The binder covered a surface of the ribosomal processing cysteine protease Prp made up of a helix, an adjoining strand and neighboring loops. It was a nanobody (VHH) of 126 residues, and positions are numbered sequentially along each chain, not by an antibody scheme. All structures and binding effects described here were computed, and none was measured.

Target sequence: MRNSRRTVPEIRGIRAVIEKRGETYLGFQTNGHAYFAPSGQDIVCAAVSMISIQTVNAIEALTTSAVTAEVKDGCLTCRLQTDSPEAQLLFKSYELGLNMILQEYGAQYIQIEYREV

Starting binder: QVQLQESGGGLVQAGGSLRLSCAASGNTDDIHRMGWYRQAPGKERELVASIKSDGGAAYADSVKGRFTISRDNAKNTVYLQMNSLKPEDTAVYYCAARSKGYLLLFRGIGNQWQYWGQGTQVTVSS

Each design was made from the incumbent, the best binder up to that point. The first carried K52->E in CDR2, where the lysine hydrogen-bonded to the backbone of target A61 and T63. The edit probably impaired binding, and the starting binder stayed. The variant could not be placed reliably, plausibly because glutamate cannot donate hydrogen bonds to backbone carbonyls.

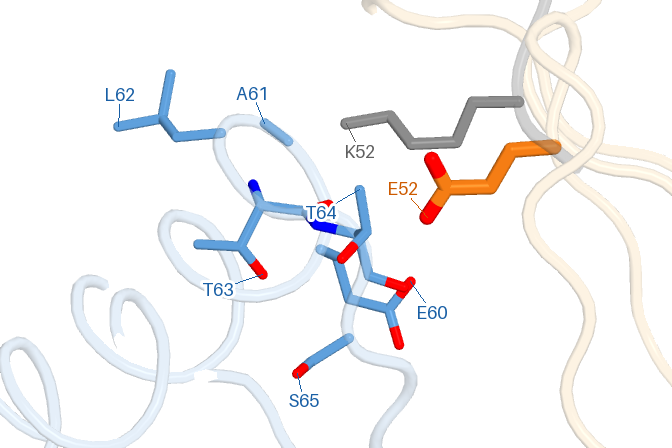
K52->E, with the old side chain in gray, the new one in orange and target E60 through S65 in blue. The close-ups each come from a single predicted structure, whose polar contacts are dashed; the text counts only contacts that most of the models share.

The next design combined H32->G in CDR1 with Y102->P and L104->G in CDR3. H32 had grazed target E60, and Y102 had rested against target N57. L104 had contacted target I53, V56 and L76, with a backbone hydrogen bond to N57. Carrying these edits, the binder was predicted to bind much like the incumbent, which was retained. None of the new residues kept a steady contact, and the binder sat differently, so the tie said little about their roles in the original pose.

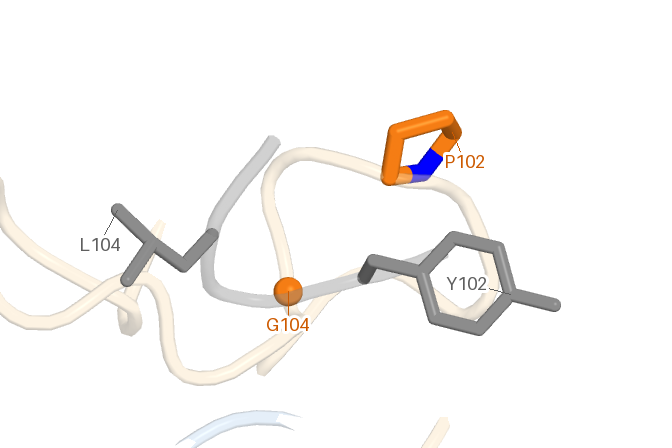
L104->G and Y102->P, with the old binder laid onto the new pose.

R33->A, A58->L and F106->M altered all three CDRs. R33 had formed a salt bridge with target E60 and hydrogen bonds to the backbone of E60, T64 and S65. A58 had lain against target T64 and T82, and F106 against target M50 and I53. Modeling suggested that the edits loosened binding, and they were dropped. No dependable pose emerged, and although losing the arginine's bonds was a plausible cause, no edit was isolated.

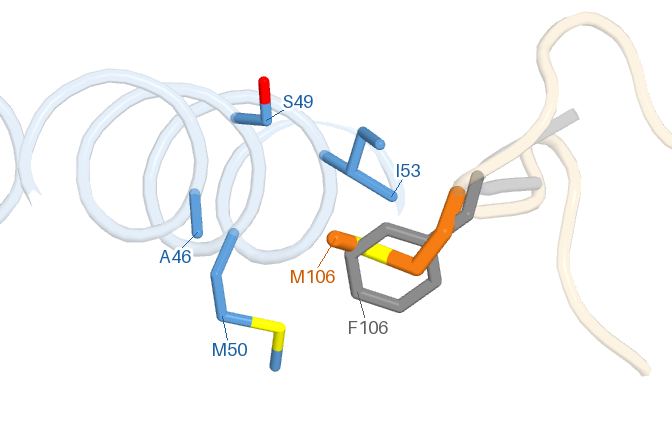
F106->M beside target A46, S49, M50 and I53.

Y102->P was then made alone, removing the ring that leaned on target N57. There was reason to expect stronger binding, and this design became the incumbent. Proline only brushed N57, but binder H32 now packed against and hydrogen-bonded to target E60, and binder R33 reached target A66. Proline's restricted backbone may have settled CDR3 into a better fit.

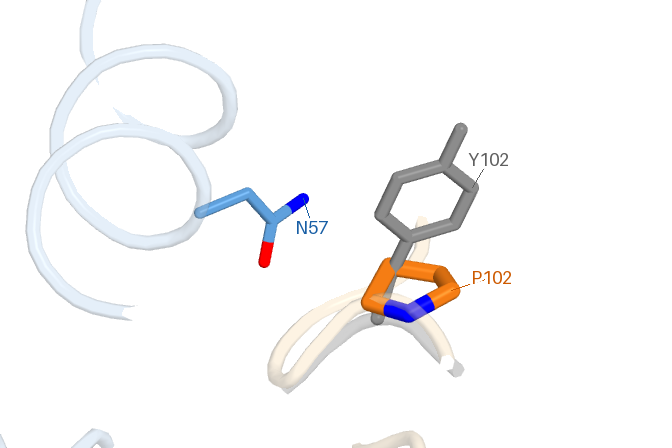
Y102->P beside target N57.

Y59->W and L104->N replaced a CDR2 tyrosine that skimmed target T82 and the leucine lying on target I53, V56 and L76. The pair probably impaired binding severely and was discarded. No reliable pose was found. A polar amide may have suited that nonpolar patch poorly, though the bulky tryptophan could also have contributed.

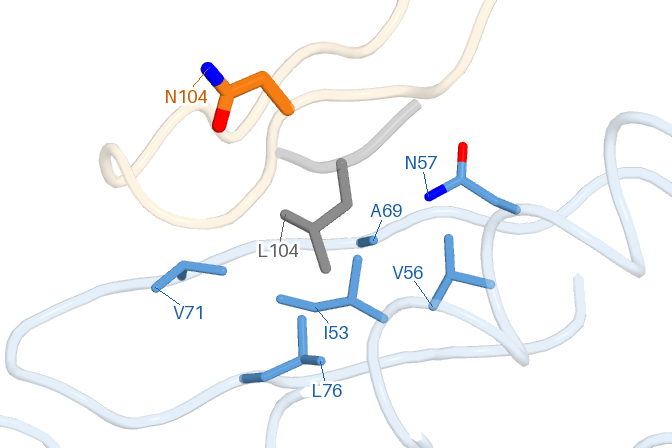
L104->N among target I53, V56, N57 and L76.

L103->V shortened a CDR3 side chain that contacted target V56 and V67, at a position whose backbone bonded to target N57. Carrying it, the binder was predicted to bind better than the incumbent and replaced it. Valine kept V56 and the N57 bond while exchanging V67 for E60. Its compact, branched shape may have fitted the helix more closely.

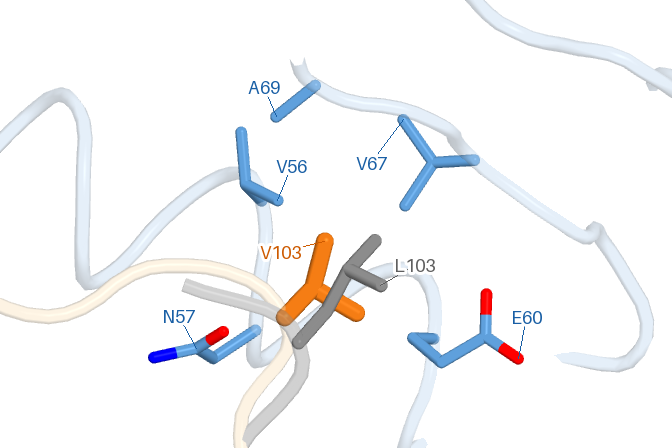
L103->V beside target V56, N57, E60 and V67.

G108->L added a side chain to a CDR3 glycine that barely reached target Y35. Modeling suggested that it greatly loosened binding, and the incumbent stood. With no trustworthy pose, contacts could not explain the loss. The loop may have needed glycine's flexibility or lacked room for leucine.

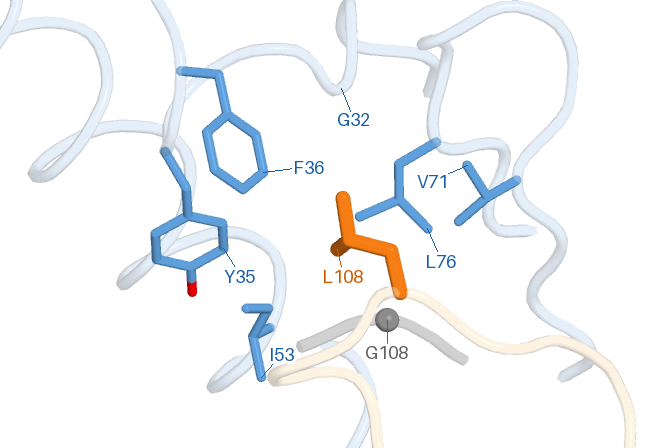
G108->L near target Y35, F36, I53 and V71.

R98->E and F106->I both fell in CDR3. R98 had formed a salt bridge with target E60 and bonded to the backbone of target V67, while F106 had covered target S49, M50 and I53. There was reason to expect far weaker binding, and neither edit was kept. The binder could not be positioned with confidence. Repulsion between the new glutamate and target E60 was a likely factor, but was not separated from loss of the ring.

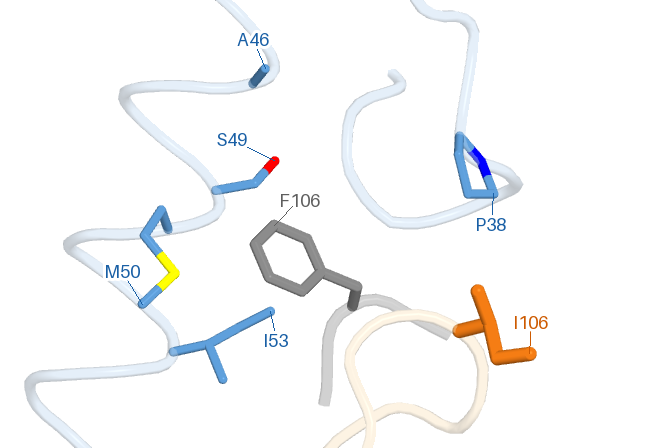
F106->I beside target S49, M50 and I53.

R33->T alone replaced the arginine that paired with target E60, bonded to the backbone of E60, T64 and S65, and touched A66. The edit probably impaired binding greatly and was not retained. No convincing pose remained. Threonine, short and uncharged like the earlier alanine, presumably could not sustain that network.

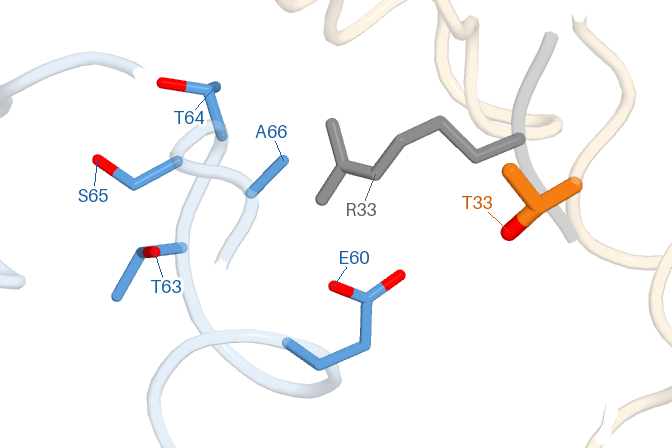
R33->T facing target E60, T64, S65 and A66.

V103->N came with L105->Y. V103 had contacted target V56 and E60 and bonded through its backbone to N57, whereas L105 had only grazed target I53. Carrying both edits, the binder was predicted to bind far worse than the incumbent, which stayed. Its placement was uncertain. Burying a polar amide against target V56 may have been costly, although the tyrosine's share was unknown.

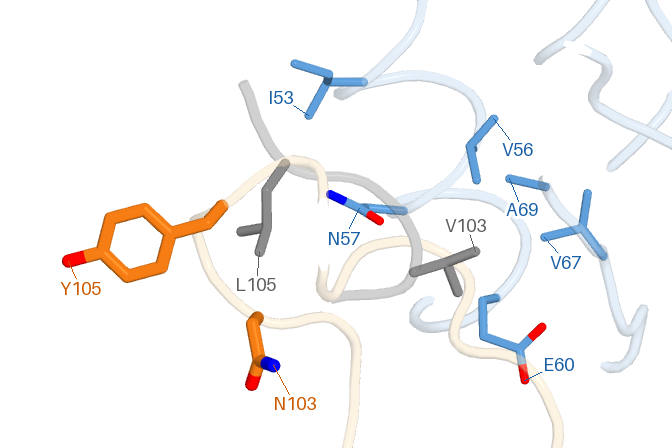
V103->N and L105->Y, laid onto the earlier design's pose, near target I53, V56, N57 and E60.

Another design joined G56->Q in CDR2 to F106->L and I109->F in CDR3. G56 had skimmed target T64, F106 had covered target S49, M50 and I53, and I109 had lain along target A69, E70 and V71. The modeled complex suggested much looser binding, and the edits were dropped. Q56 settled against target T64 and binder L104 gained target A69, but L106 and F109 made only glancing contacts, and binder W113 lost its hydrogen bond to target Q81. Poorer CDR3 packing was a plausible cause, implying that shape mattered beyond hydrophobicity.

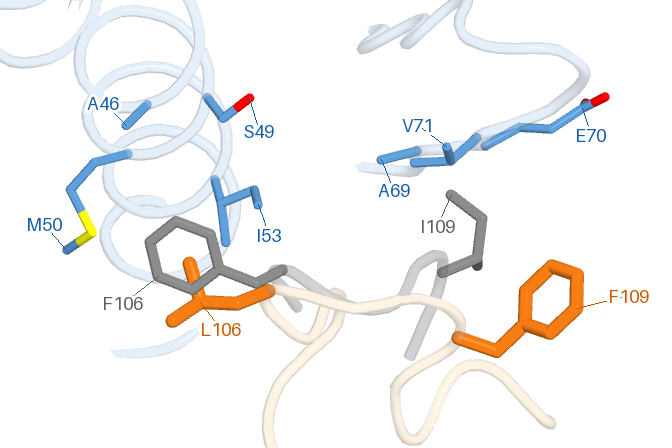
F106->L and I109->F with target M50, I53, A69, E70 and V71.

A58->G and I109->S trimmed side chains that touched target T64 and T82, and target A69, E70 and V71, respectively. There was reason to expect that the pair made binding stronger, and both were carried forward. G58 retained only faint contact, while S109 hydrogen-bonded to the backbone of target V71. Binder V103 gained target A69 and binder L104 gained A69 and E70, though binder F106 lost target S49. Smaller residues may have let CDR3 approach the strand, but neither edit could be credited alone.

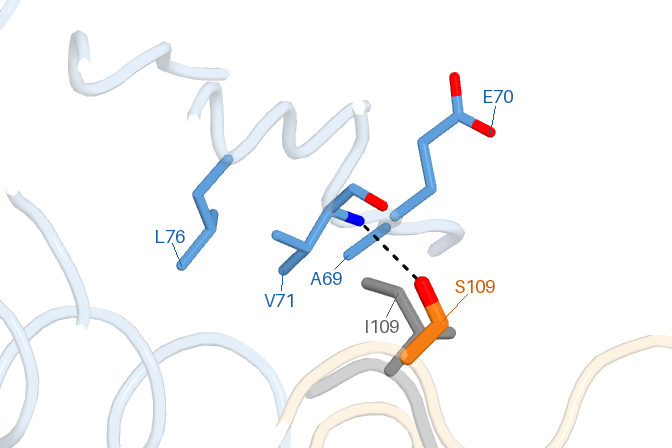
I109->S beside target A69, E70, V71 and L76.

S109->I and W113->F removed the side chains that hydrogen-bonded to the target's V71 backbone and to its Q81, respectively. Together they probably impaired binding, and the incumbent held. Isoleucine regained its earlier contacts and binder L47 reached target T82, but F113 had no steady partner. Binder V103 lost target A69, and binder L104 lost target E70. The added packing apparently did not repay the lost bonds and contacts.

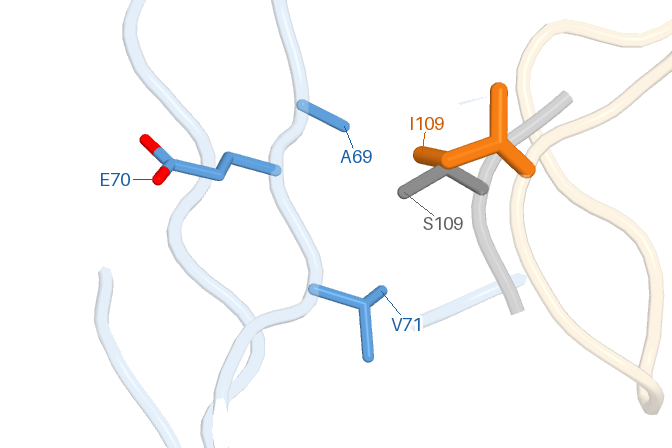
S109->I beside target A69, E70 and V71.

Y59->I changed a tyrosine that lightly touched target T82 and D83. Carrying it, the binder was predicted to bind like the incumbent, which was kept. Isoleucine merely brushed T82, consistent with a peripheral position that contributed little directly.

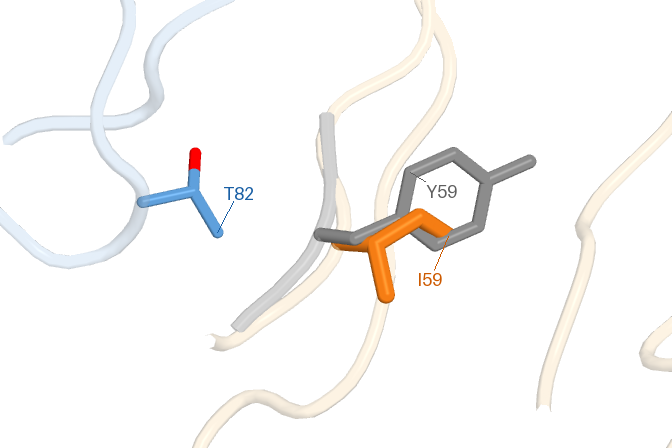
Y59->I beside target T82.

Y59->I was then combined with L104->A and L105->R. Y59 had grazed target T82 and D83, and L105 target I53. L104 had contacted target I53, V56, A69, E70 and L76, with its backbone bonded to N57. The modeled complex suggested tighter binding, and the design became the incumbent. I59 still brushed T82, A104 kept I53, V56 and the N57 bond, and the backbone of R105 bonded to target H33. Binder K52 gained a bond to the backbone of target E60, and binder V103 and F106 reached target T68 and S49, respectively, while binder S109 lost its bond to target V71. Since Y59->I alone had appeared neutral, the CDR3 pair may have reseated the loop, though their effects were not separated.

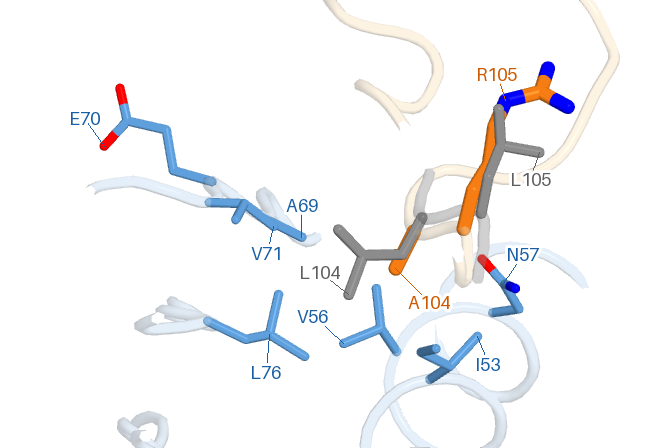
L104->A and L105->R near target I53, V56, N57 and L76.

This design was the best overall, with a confidently modeled interface and far better predicted binding than the starting binder. It carried A58->G, Y59->I, Y102->P, L103->V, L104->A, L105->R and I109->S.

Final binder: QVQLQESGGGLVQAGGSLRLSCAASGNTDDIHRMGWYRQAPGKERELVASIKSDGGAGIADSVKGRFTISRDNAKNTVYLQMNSLKPEDTAVYYCAARSKGPVARFRGSGNQWQYWGQGTQVTVSS

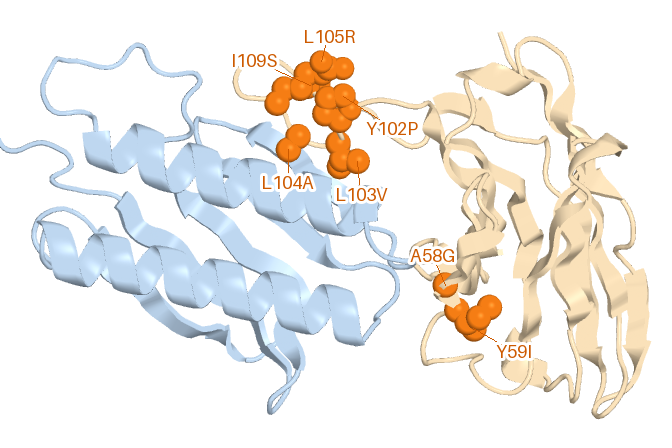
The final complex, with the target in pale blue, the binder in pale orange and side chains that differ from the start as orange spheres.

The predictions favored positively charged hydrogen-bond donors at binder R33, K52 and R98, which engaged target E60 and the nearby backbone, with support from binder H32. Along the helix they favored compact nonpolar residues at binder 103 and 104, whose backbones bonded to target N57, preceded by proline at 102. Every improved design kept binder F106 over target M50 and I53, although that ring was never edited alone. Binder W113 and framework Y37 and L47 completed the interface at target Q81. Small residues were favored at binder 108 and, jointly, at 58 and 109. The predictions argued against reversing the binder's positive charges, shortening R33 or enlarging G108. Less certainly, because the edits came in combinations, they also disfavored asparagine at 103 or 104 and replacement of F106 or W113.